Q: The target is immunity protein 51 of a polymorphic toxin system, from Actinomycetes.

Target sequence: MTDPSYKVGGVTDRSTYAPFVFFEYDHRPGTYCLMLSDDCMADTAPVFKECDREGDGGGWNGVARSSLESRSPDLAPLITLESEPNMFVALSEDPFALQTLARYLQEAFQTPPILRALINTASPAWFA

Starting antibody Fv, numbered sequentially along each chain: VH: QVQLVQSGAEVKKPGASVKVSCKASGYTFTKYFIHWVRQAPGQGLEWMGRIKPSDGTTKYAPRLQDRVTMTRDTSTSTVYMELSSLRSEDTAVYYCARLDKNSKEDYWGQGTTVTVSS VL: DVVMTQSPLSLPVTLGQPASISCKSSTSLGDPNPLTFLHWFQQRPGQSPRRLIYKTSKRDSGVPDRFSGSGSGTDFTLKISRVEAEDVGVYYCMQSSPLSSTFGQGTRLEIK

Here is the predicted structure of the unmutated complex.
Amino acid sequence: MTDPSYKVGGVTDRSTYAPFVFFEYDHRPGTYCLMLSDDCMADTAPVFKECDREGDGGGWNGVARSSLESRSPDLAPLITLESEPNMFVALSEDPFALQTLARYLQEAFQTPPILRALINTASPAWFA
Amino acid sequence: QVQLVQSGAEVKKPGASVKVSCKASGYTFTKYFIHWVRQAPGQGLEWMGRIKPSDGTTKYAPRLQDRVTMTRDTSTSTVYMELSSLRSEDTAVYYCARLDKNSKEDYWGQGTTVTVSS
Amino acid sequence: DVVMTQSPLSLPVTLGQPASISCKSSTSLGDPNPLTFLHWFQQRPGQSPRRLIYKTSKRDSGVPDRFSGSGSGTDFTLKISRVEAEDVGVYYCMQSSPLSSTFGQGTRLEIK
Repeated sequence: MTDPSYKVGGVTDRSTYAPFVFFEYDHRPGTYCLMLSDDCMADTAPVFKECDREGDGGGWNGVARSSLESRSPDLAPLITLESEPNMFVALSEDPFALQTLARYLQEAFQTPPILRALINTASPAWFA
Repeated sequence: QVQLVQSGAEVKKPGASVKVSCKASGYTFTKYFIHWVRQAPGQGLEWMGRIKPSDGTTKYAPRLQDRVTMTRDTSTSTVYMELSSLRSEDTAVYYCARLDKNSKEDYWGQGTTVTVSS
Repeated sequence: DVVMTQSPLSLPVTLGQPASISCKSSTSLGDPNPLTFLHWFQQRPGQSPRRLIYKTSKRDSGVPDRFSGSGSGTDFTLKISRVEAEDVGVYYCMQSSPLSSTFGQGTRLEIK
């Protein structure tokens, strides 16, 4: 159990950026994570397939990179993508960078035309 | 038919470096992390780090991060682990492995024995 | 970083009897640390390691159902309901996360 008197904003946030989860690791303070599980990625897989892409963790890497490069390129170097096929994972020591990305990705998740545009404008190299 | 095939045994002097290779086959190389794990004689398993083959990014065990470098060559589906400034306590069997969290199988290389002796 | 502590380190067992191995982590795995998972590995003499259990309780393909995993938070257990001769070897727990992975020290299982 964490002591709230020693934490500033350091709780697992499962709701603000749903279905993405934003959190800080207890054992590495100052390291933040944004994730999307494979259960949730099934909802958007058809949109990726329309664009001839897999809607897996690599697919969401491409979307993440596309959204950052088009909207907030200064934030892209602050974020590393650690996704596996079964999960999207982004890490940063800058919580603002990840929260910004989270809002972009939530919008894309909820809005198929936006998701399609991000997929179709992304460099093929970003899908991995 | 996933296979991880490692390079052969090495004998090194203290202060040298060693580079072990791990060639992957039977799956899409760039989609899965490759981990390196070592085991000194009579000792337990020690996680050394892992590499993401698609872009070459790495995470290393803090104890080794100053001496270990992992790289990959996507054209040959091969990852490399290089350990520098070798000491006698680096004598171990070095394994590469694919340890993804949602697959019902893991895959390990056959191991590479590295002996560091004066 | 996360420390994994196993007990016992040596486990002599009579053939056909149950065995139980404990693993404790220095931090909670799972909530509040998403993407932190606990796995169990077996290493038979002279062989590469093999995963038995992933994500606390899920058996890998081909792993006999006499192996079961349980636990949450900081406390995890691997159980073998009836030890067979082929079970001789060393058992390791491991935590995994996007930041790092850590093995326990290992538990050597031997037939008495």

All structures and binding effects here are computed predictions, not experimental measurements.

What does light Leu99Ile, in CDR-L3, do?

A: Predicted binding is essentially unchanged. Both side chains rest against target Tyr25 and Arg28, and isoleucine trades target Thr31 for Leu91. Elsewhere, heavy Tyr32 loses touch with target Pro85. The patch seems to accept either aliphatic shape, and the starting design remains the template, the best design so far.

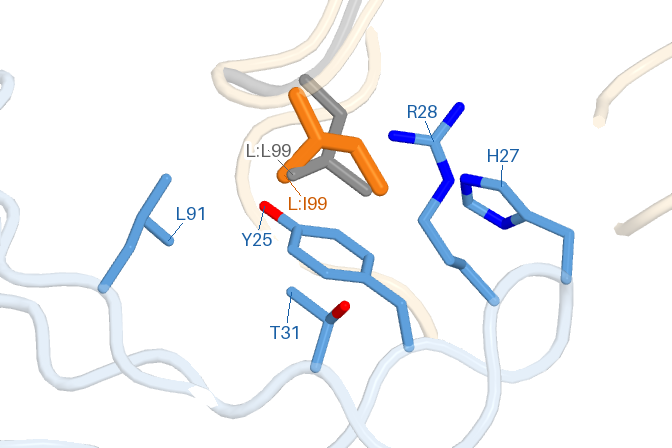
Light Leu99Ile, with the old side chain gray, the new one orange, and target Tyr25, His27, Arg28, Thr31 and Leu91 blue. These views use one predicted model apiece and draw its polar contacts as dashes; the text counts only contacts that most of the models share.

Q: What about heavy Asn102Ser, in CDR-H3?

A: Predicted affinity is much higher, and this candidate becomes the template. Serine lies against target Asn86 just as asparagine does, so the contacts do not explain the gain. A smaller polar side chain may fit more easily beside that target loop.

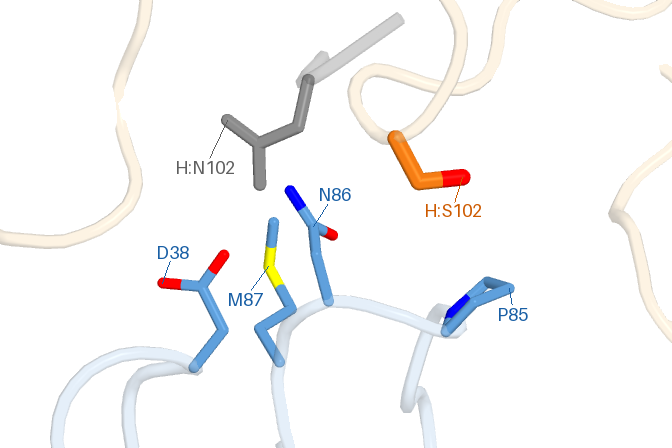
Heavy Asn102Ser with target Asp38, Pro85, Asn86 and Met87.

Q: How does heavy Phe33His, in CDR-H1, fare?

A: Predicted affinity falls. Phenylalanine packs against target Glu82 and Glu84. Histidine keeps the Glu84 contact and hydrogen-bonds to the backbone of target Ser83, but gives up Glu82. The salt bridge from light Asp1 to target Arg28 also goes. The new bond apparently cannot make up for these losses.

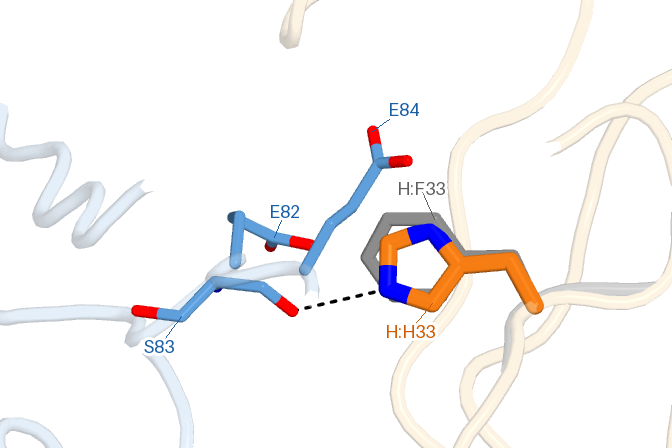
Heavy Phe33His with target Glu82, Ser83 and Glu84.

Q: And light Pro98Ser, in CDR-L3?

A: Predicted binding is about the same, so proline stays. Proline touches target Val89 and Leu91, on a strand, while serine reaches only Leu91. Other contacts shift in both chains, but the proline ring seems dispensable at this hydrophobic patch.

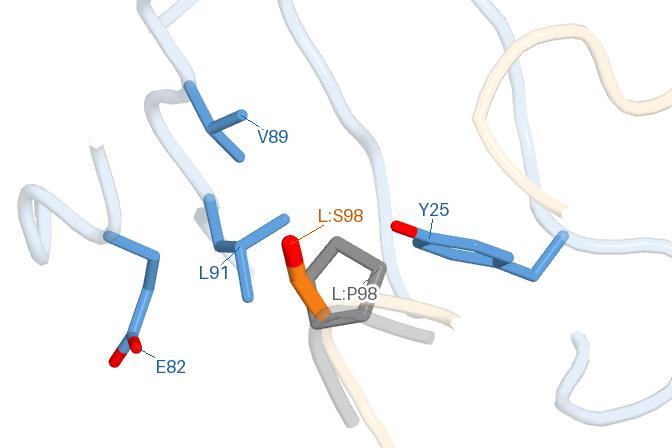
Light Pro98Ser with target Tyr25, Glu82, Val89 and Leu91.

Q: What happens with heavy Lys101Asn, in CDR-H3?

A: Predicted affinity holds steady, and the template keeps lysine. Its salt bridge to target Glu84 gives way to a hydrogen bond and packing from asparagine, while the backbone hydrogen bond persists. A neutral polar partner appears to serve this glutamate about as well as a charged one.

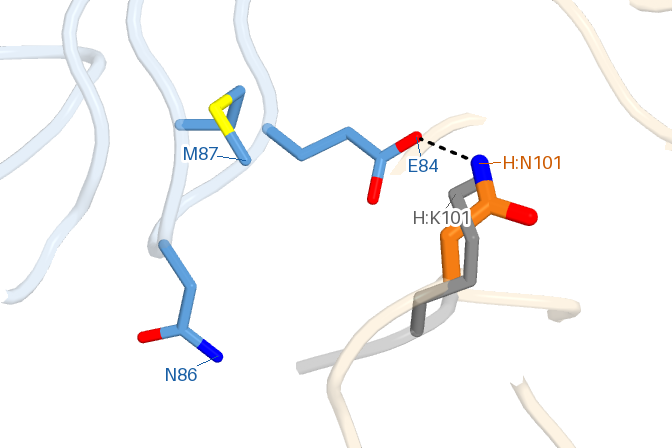
Heavy Lys101Asn with target Glu84, Asn86 and Met87.

Q: What does heavy Ser54Ile do in CDR-H2?

A: It brings a predicted loss. Serine touches target Ala128 and hydrogen-bonds to its backbone. Isoleucine still touches that residue but has no hydroxyl to make the bond, which probably accounts for the difference.

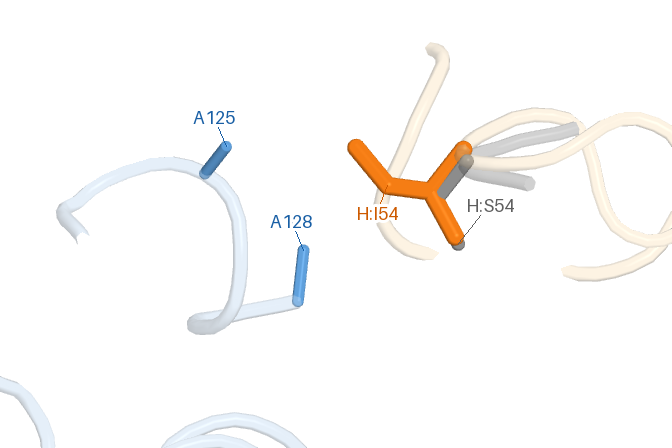
Heavy Ser54Ile with target Ala125 and Ala128.

Q: How about light Pro32Asp, in CDR-L1?

A: There is no real change in predicted binding, and the edit is not kept. Proline leans on target Lys7, and its backbone hydrogen-bonds to target Thr12. Aspartate only grazes target Gly10, Thr12 and Asp26, suggesting that the original contacts contribute little.

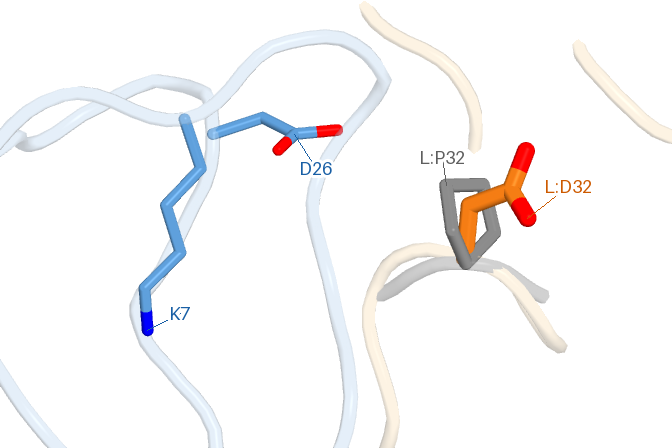
Light Pro32Asp with target Lys7 and Asp26.

Q: Back in CDR-H3, what does heavy Ser102Leu give?

A: Predicted binding is reduced. Leucine meets target Asn86 as serine does, but heavy Lys31 comes away from target Pro85, and light Thr27 loses its hydrogen bond to target Asp26. The extra bulk may disturb how the antibody sits, consistent with serine also outperforming asparagine.

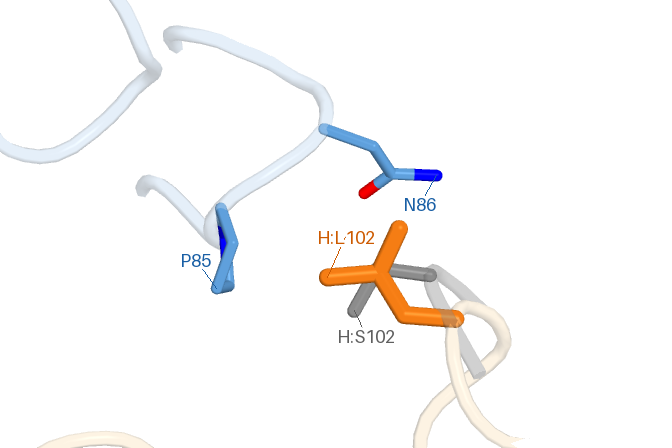
Heavy Ser102Leu with target Pro85 and Asn86.

Q: And heavy Arg50Asn, in CDR-H2?

A: Predicted affinity is lower. Arginine forms a salt bridge with target Glu82, whereas the shorter, neutral asparagine makes no lasting contact with the target. Heavy Lys59 pairs with Glu82 in this candidate, but seemingly cannot replace the arginine.

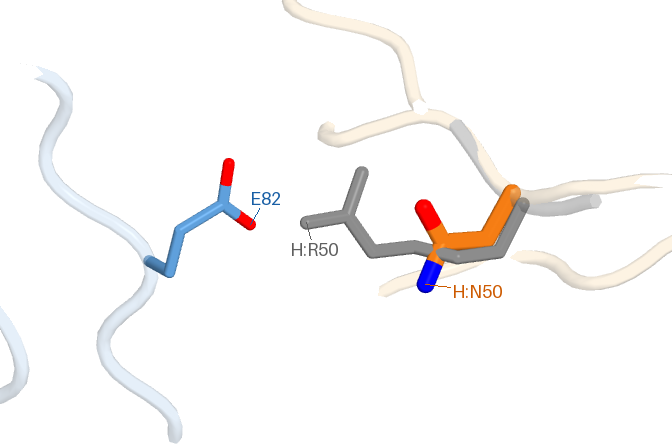
Heavy Arg50Asn with target Glu82.

Q: What is the effect of heavy Phe33Tyr?

A: The result is a predicted loss. Tyrosine hydrogen-bonds to the backbone of target Glu82 and Ser83, and its packing moves from Glu82 to Ser83 while retaining Glu84. Light Leu99 also parts from target Thr31. As with histidine, burying a polar group here may cost more than its bonds return.

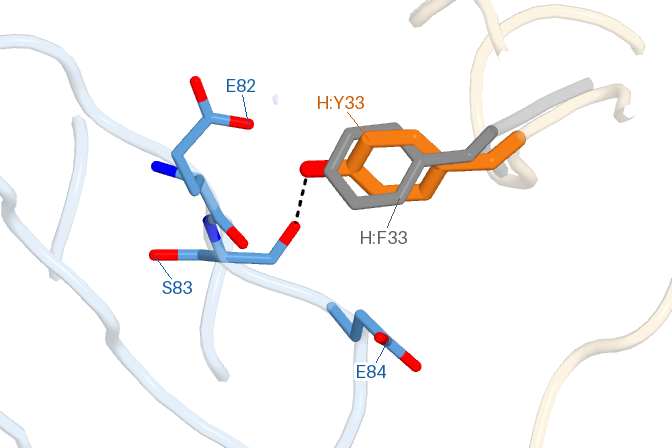
Heavy Phe33Tyr with target Glu82, Ser83 and Glu84.

Q: How does heavy Ser102Phe compare with the template?

A: Its predicted affinity is lower. The ring keeps the contact with target Asn86 and adds Met87. However, heavy Asp100 ends up near the like charge of target Glu84, heavy Lys31 leaves target Pro85, and light Asp1 loses its bridge to target Arg28. Again, this position seems to prefer a small residue.

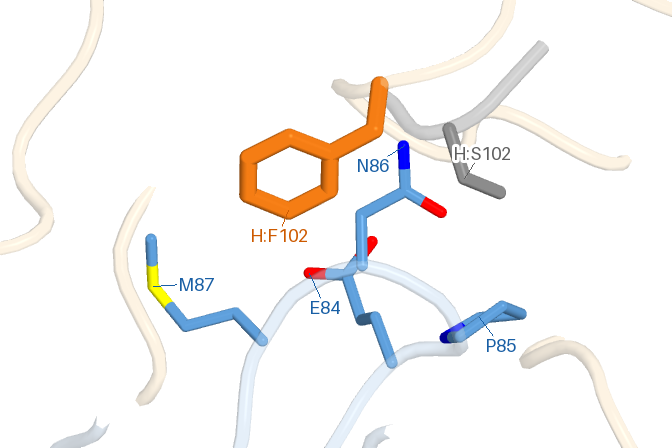
Heavy Ser102Phe with target Glu84, Pro85, Asn86 and Met87.

Q: What about heavy Lys52Ser, in CDR-H2?

A: Predicted binding is effectively unchanged, so lysine stays. Its hydrogen bond to the backbone of target Leu81 disappears, and serine finds no consistent partner. Heavy Lys59 gains a salt bridge to target Glu82, which may compensate, or the original bond may matter little.

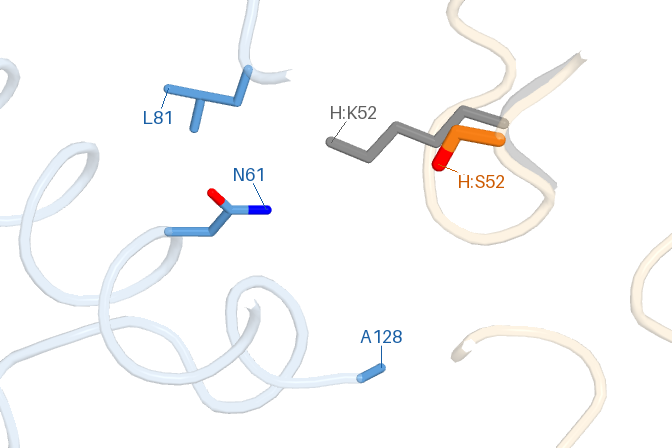
Heavy Lys52Ser with target Asn61, Leu81 and Ala128.

Q: What comes of light Pro32Glu?

A: Predicted affinity stays level, and the template keeps proline. Glutamate merely brushes target Lys7 and Thr12, where proline has packing and a backbone hydrogen bond, respectively. Like aspartate, it appears to be tolerated without finding a useful partner for its charge.

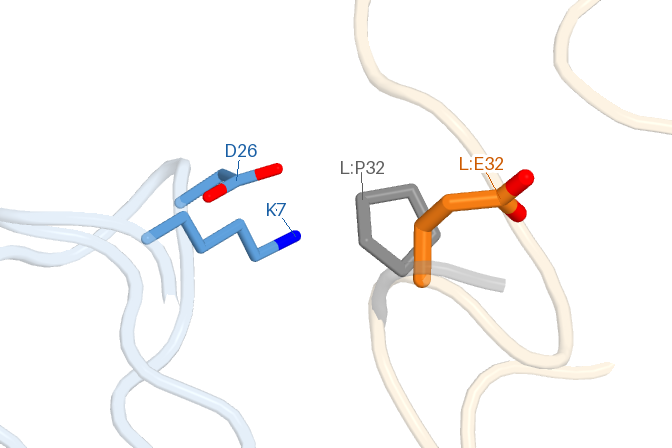
Light Pro32Glu with target Lys7 and Asp26.

Q: And heavy Phe33Arg?

A: Predicted affinity falls sharply. Arginine preserves the packing against target Glu82 and Glu84, forms salt bridges with both, and hydrogen-bonds to the backbone of target Glu82 and Ser83. Although light Leu99 loses target Thr31, the contacts do not explain so large a drop. One inference is that stripping water from a charged group is costly at a site suited to a nonpolar ring.

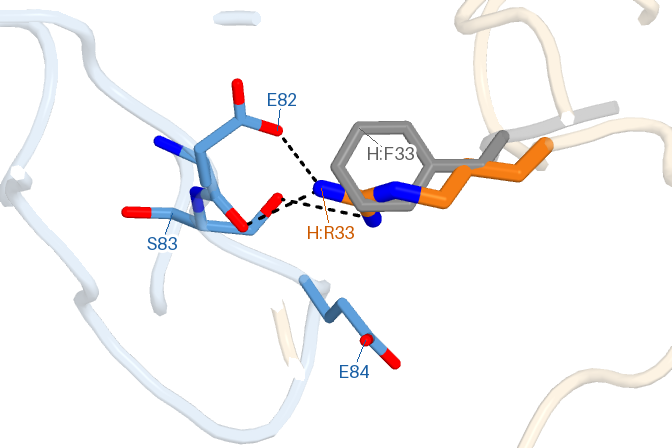
Heavy Phe33Arg with target Glu82, Ser83 and Glu84.

Q: What does heavy Thr57Leu, in CDR-H2, do?

A: Predicted binding is improved, and the edit joins heavy Ser102 in the template. Threonine has no stable contact with the target, while leucine reaches target Thr80 and Glu82. Heavy Lys59 also forms a salt bridge with Glu82. That bridge appears in candidates with no predicted gain too, so packing by the longer, nonpolar side chain is the likelier cause.

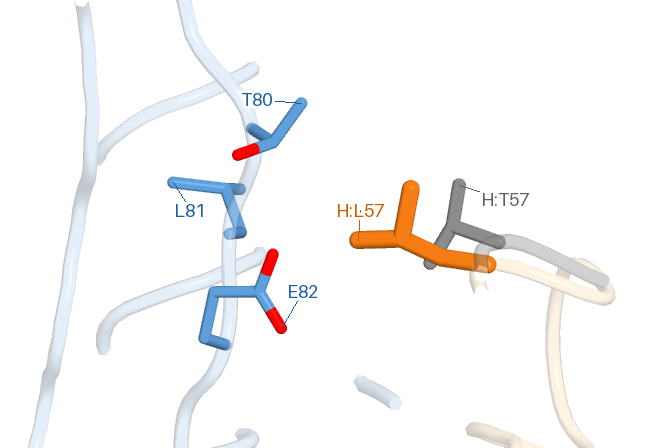
Heavy Thr57Leu with target Thr80, Leu81 and Glu82.

Q: How does light Pro34Leu, in CDR-L1, fare?

A: Predicted affinity rises, making this candidate the template. In the preceding template, proline touches only target Phe23. Leucine adds target Met35, and its backbone hydrogen-bonds to target Tyr25. It plausibly covers this hydrophobic strand surface better, and it has the backbone NH that proline lacks. Nearby, light Asn33 gains contact with target His27, while light Pro32 loses its bond to target Thr12 and light Pro98 leaves Tyr25.

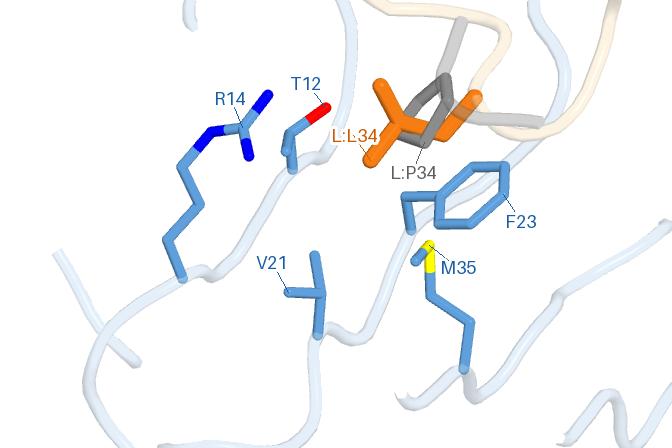
Light Pro34Leu with target Thr12, Arg14, Val21, Phe23 and Met35.

Q: Which candidate is best overall?

A: The one combining heavy Asn102Ser, heavy Thr57Leu and light Pro34Leu. Its predicted affinity is much higher than the starting design's, and its interface is modelled with confidence.

Final sequence: VH: QVQLVQSGAEVKKPGASVKVSCKASGYTFTKYFIHWVRQAPGQGLEWMGRIKPSDGLTKYAPRLQDRVTMTRDTSTSTVYMELSSLRSEDTAVYYCARLDKSSKEDYWGQGTTVTVSS VL: DVVMTQSPLSLPVTLGQPASISCKSSTSLGDPNLLTFLHWFQQRPGQSPRRLIYKTSKRDSGVPDRFSGSGSGTDFTLKISRVEAEDVGVYYCMQSSPLSSTFGQGTRLEIK

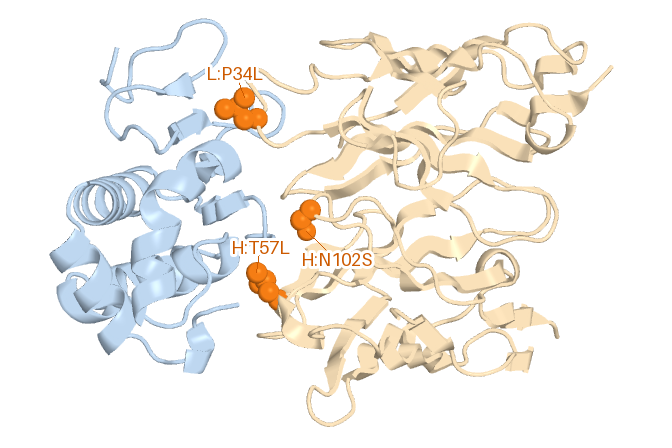
The whole final complex, with the target pale blue, the binder pale orange, and side chains that differ from the start as orange spheres.

Q: What does this target want from a binder?

A: Along the target's acidic loop, from Thr80 to Asn86, the predictions favor a nonpolar ring at heavy 33, arginine at heavy 50 to pair with target Glu82, and leucine at heavy 57 for added packing. A small serine at heavy 102 gives the largest predicted gain. At heavy 54, they prefer serine, whose hydroxyl can bond to the backbone of target Ala128.

On the target's hydrophobic strands, they favor leucine at light 34, against target Phe23 and Met35. Light Leu35 covers neighboring target Met35, Met87 and Val89 in the model, though no edit tests it. Light 32, 98 and 99 and heavy 52 and 101 tolerate the replacements tried, without predicted benefit.

The predictions argue against bulk at heavy 102, against losing the heavy 50 charge or the heavy 54 hydroxyl, and against polar or charged groups at heavy 33, even when these add hydrogen bonds or salt bridges.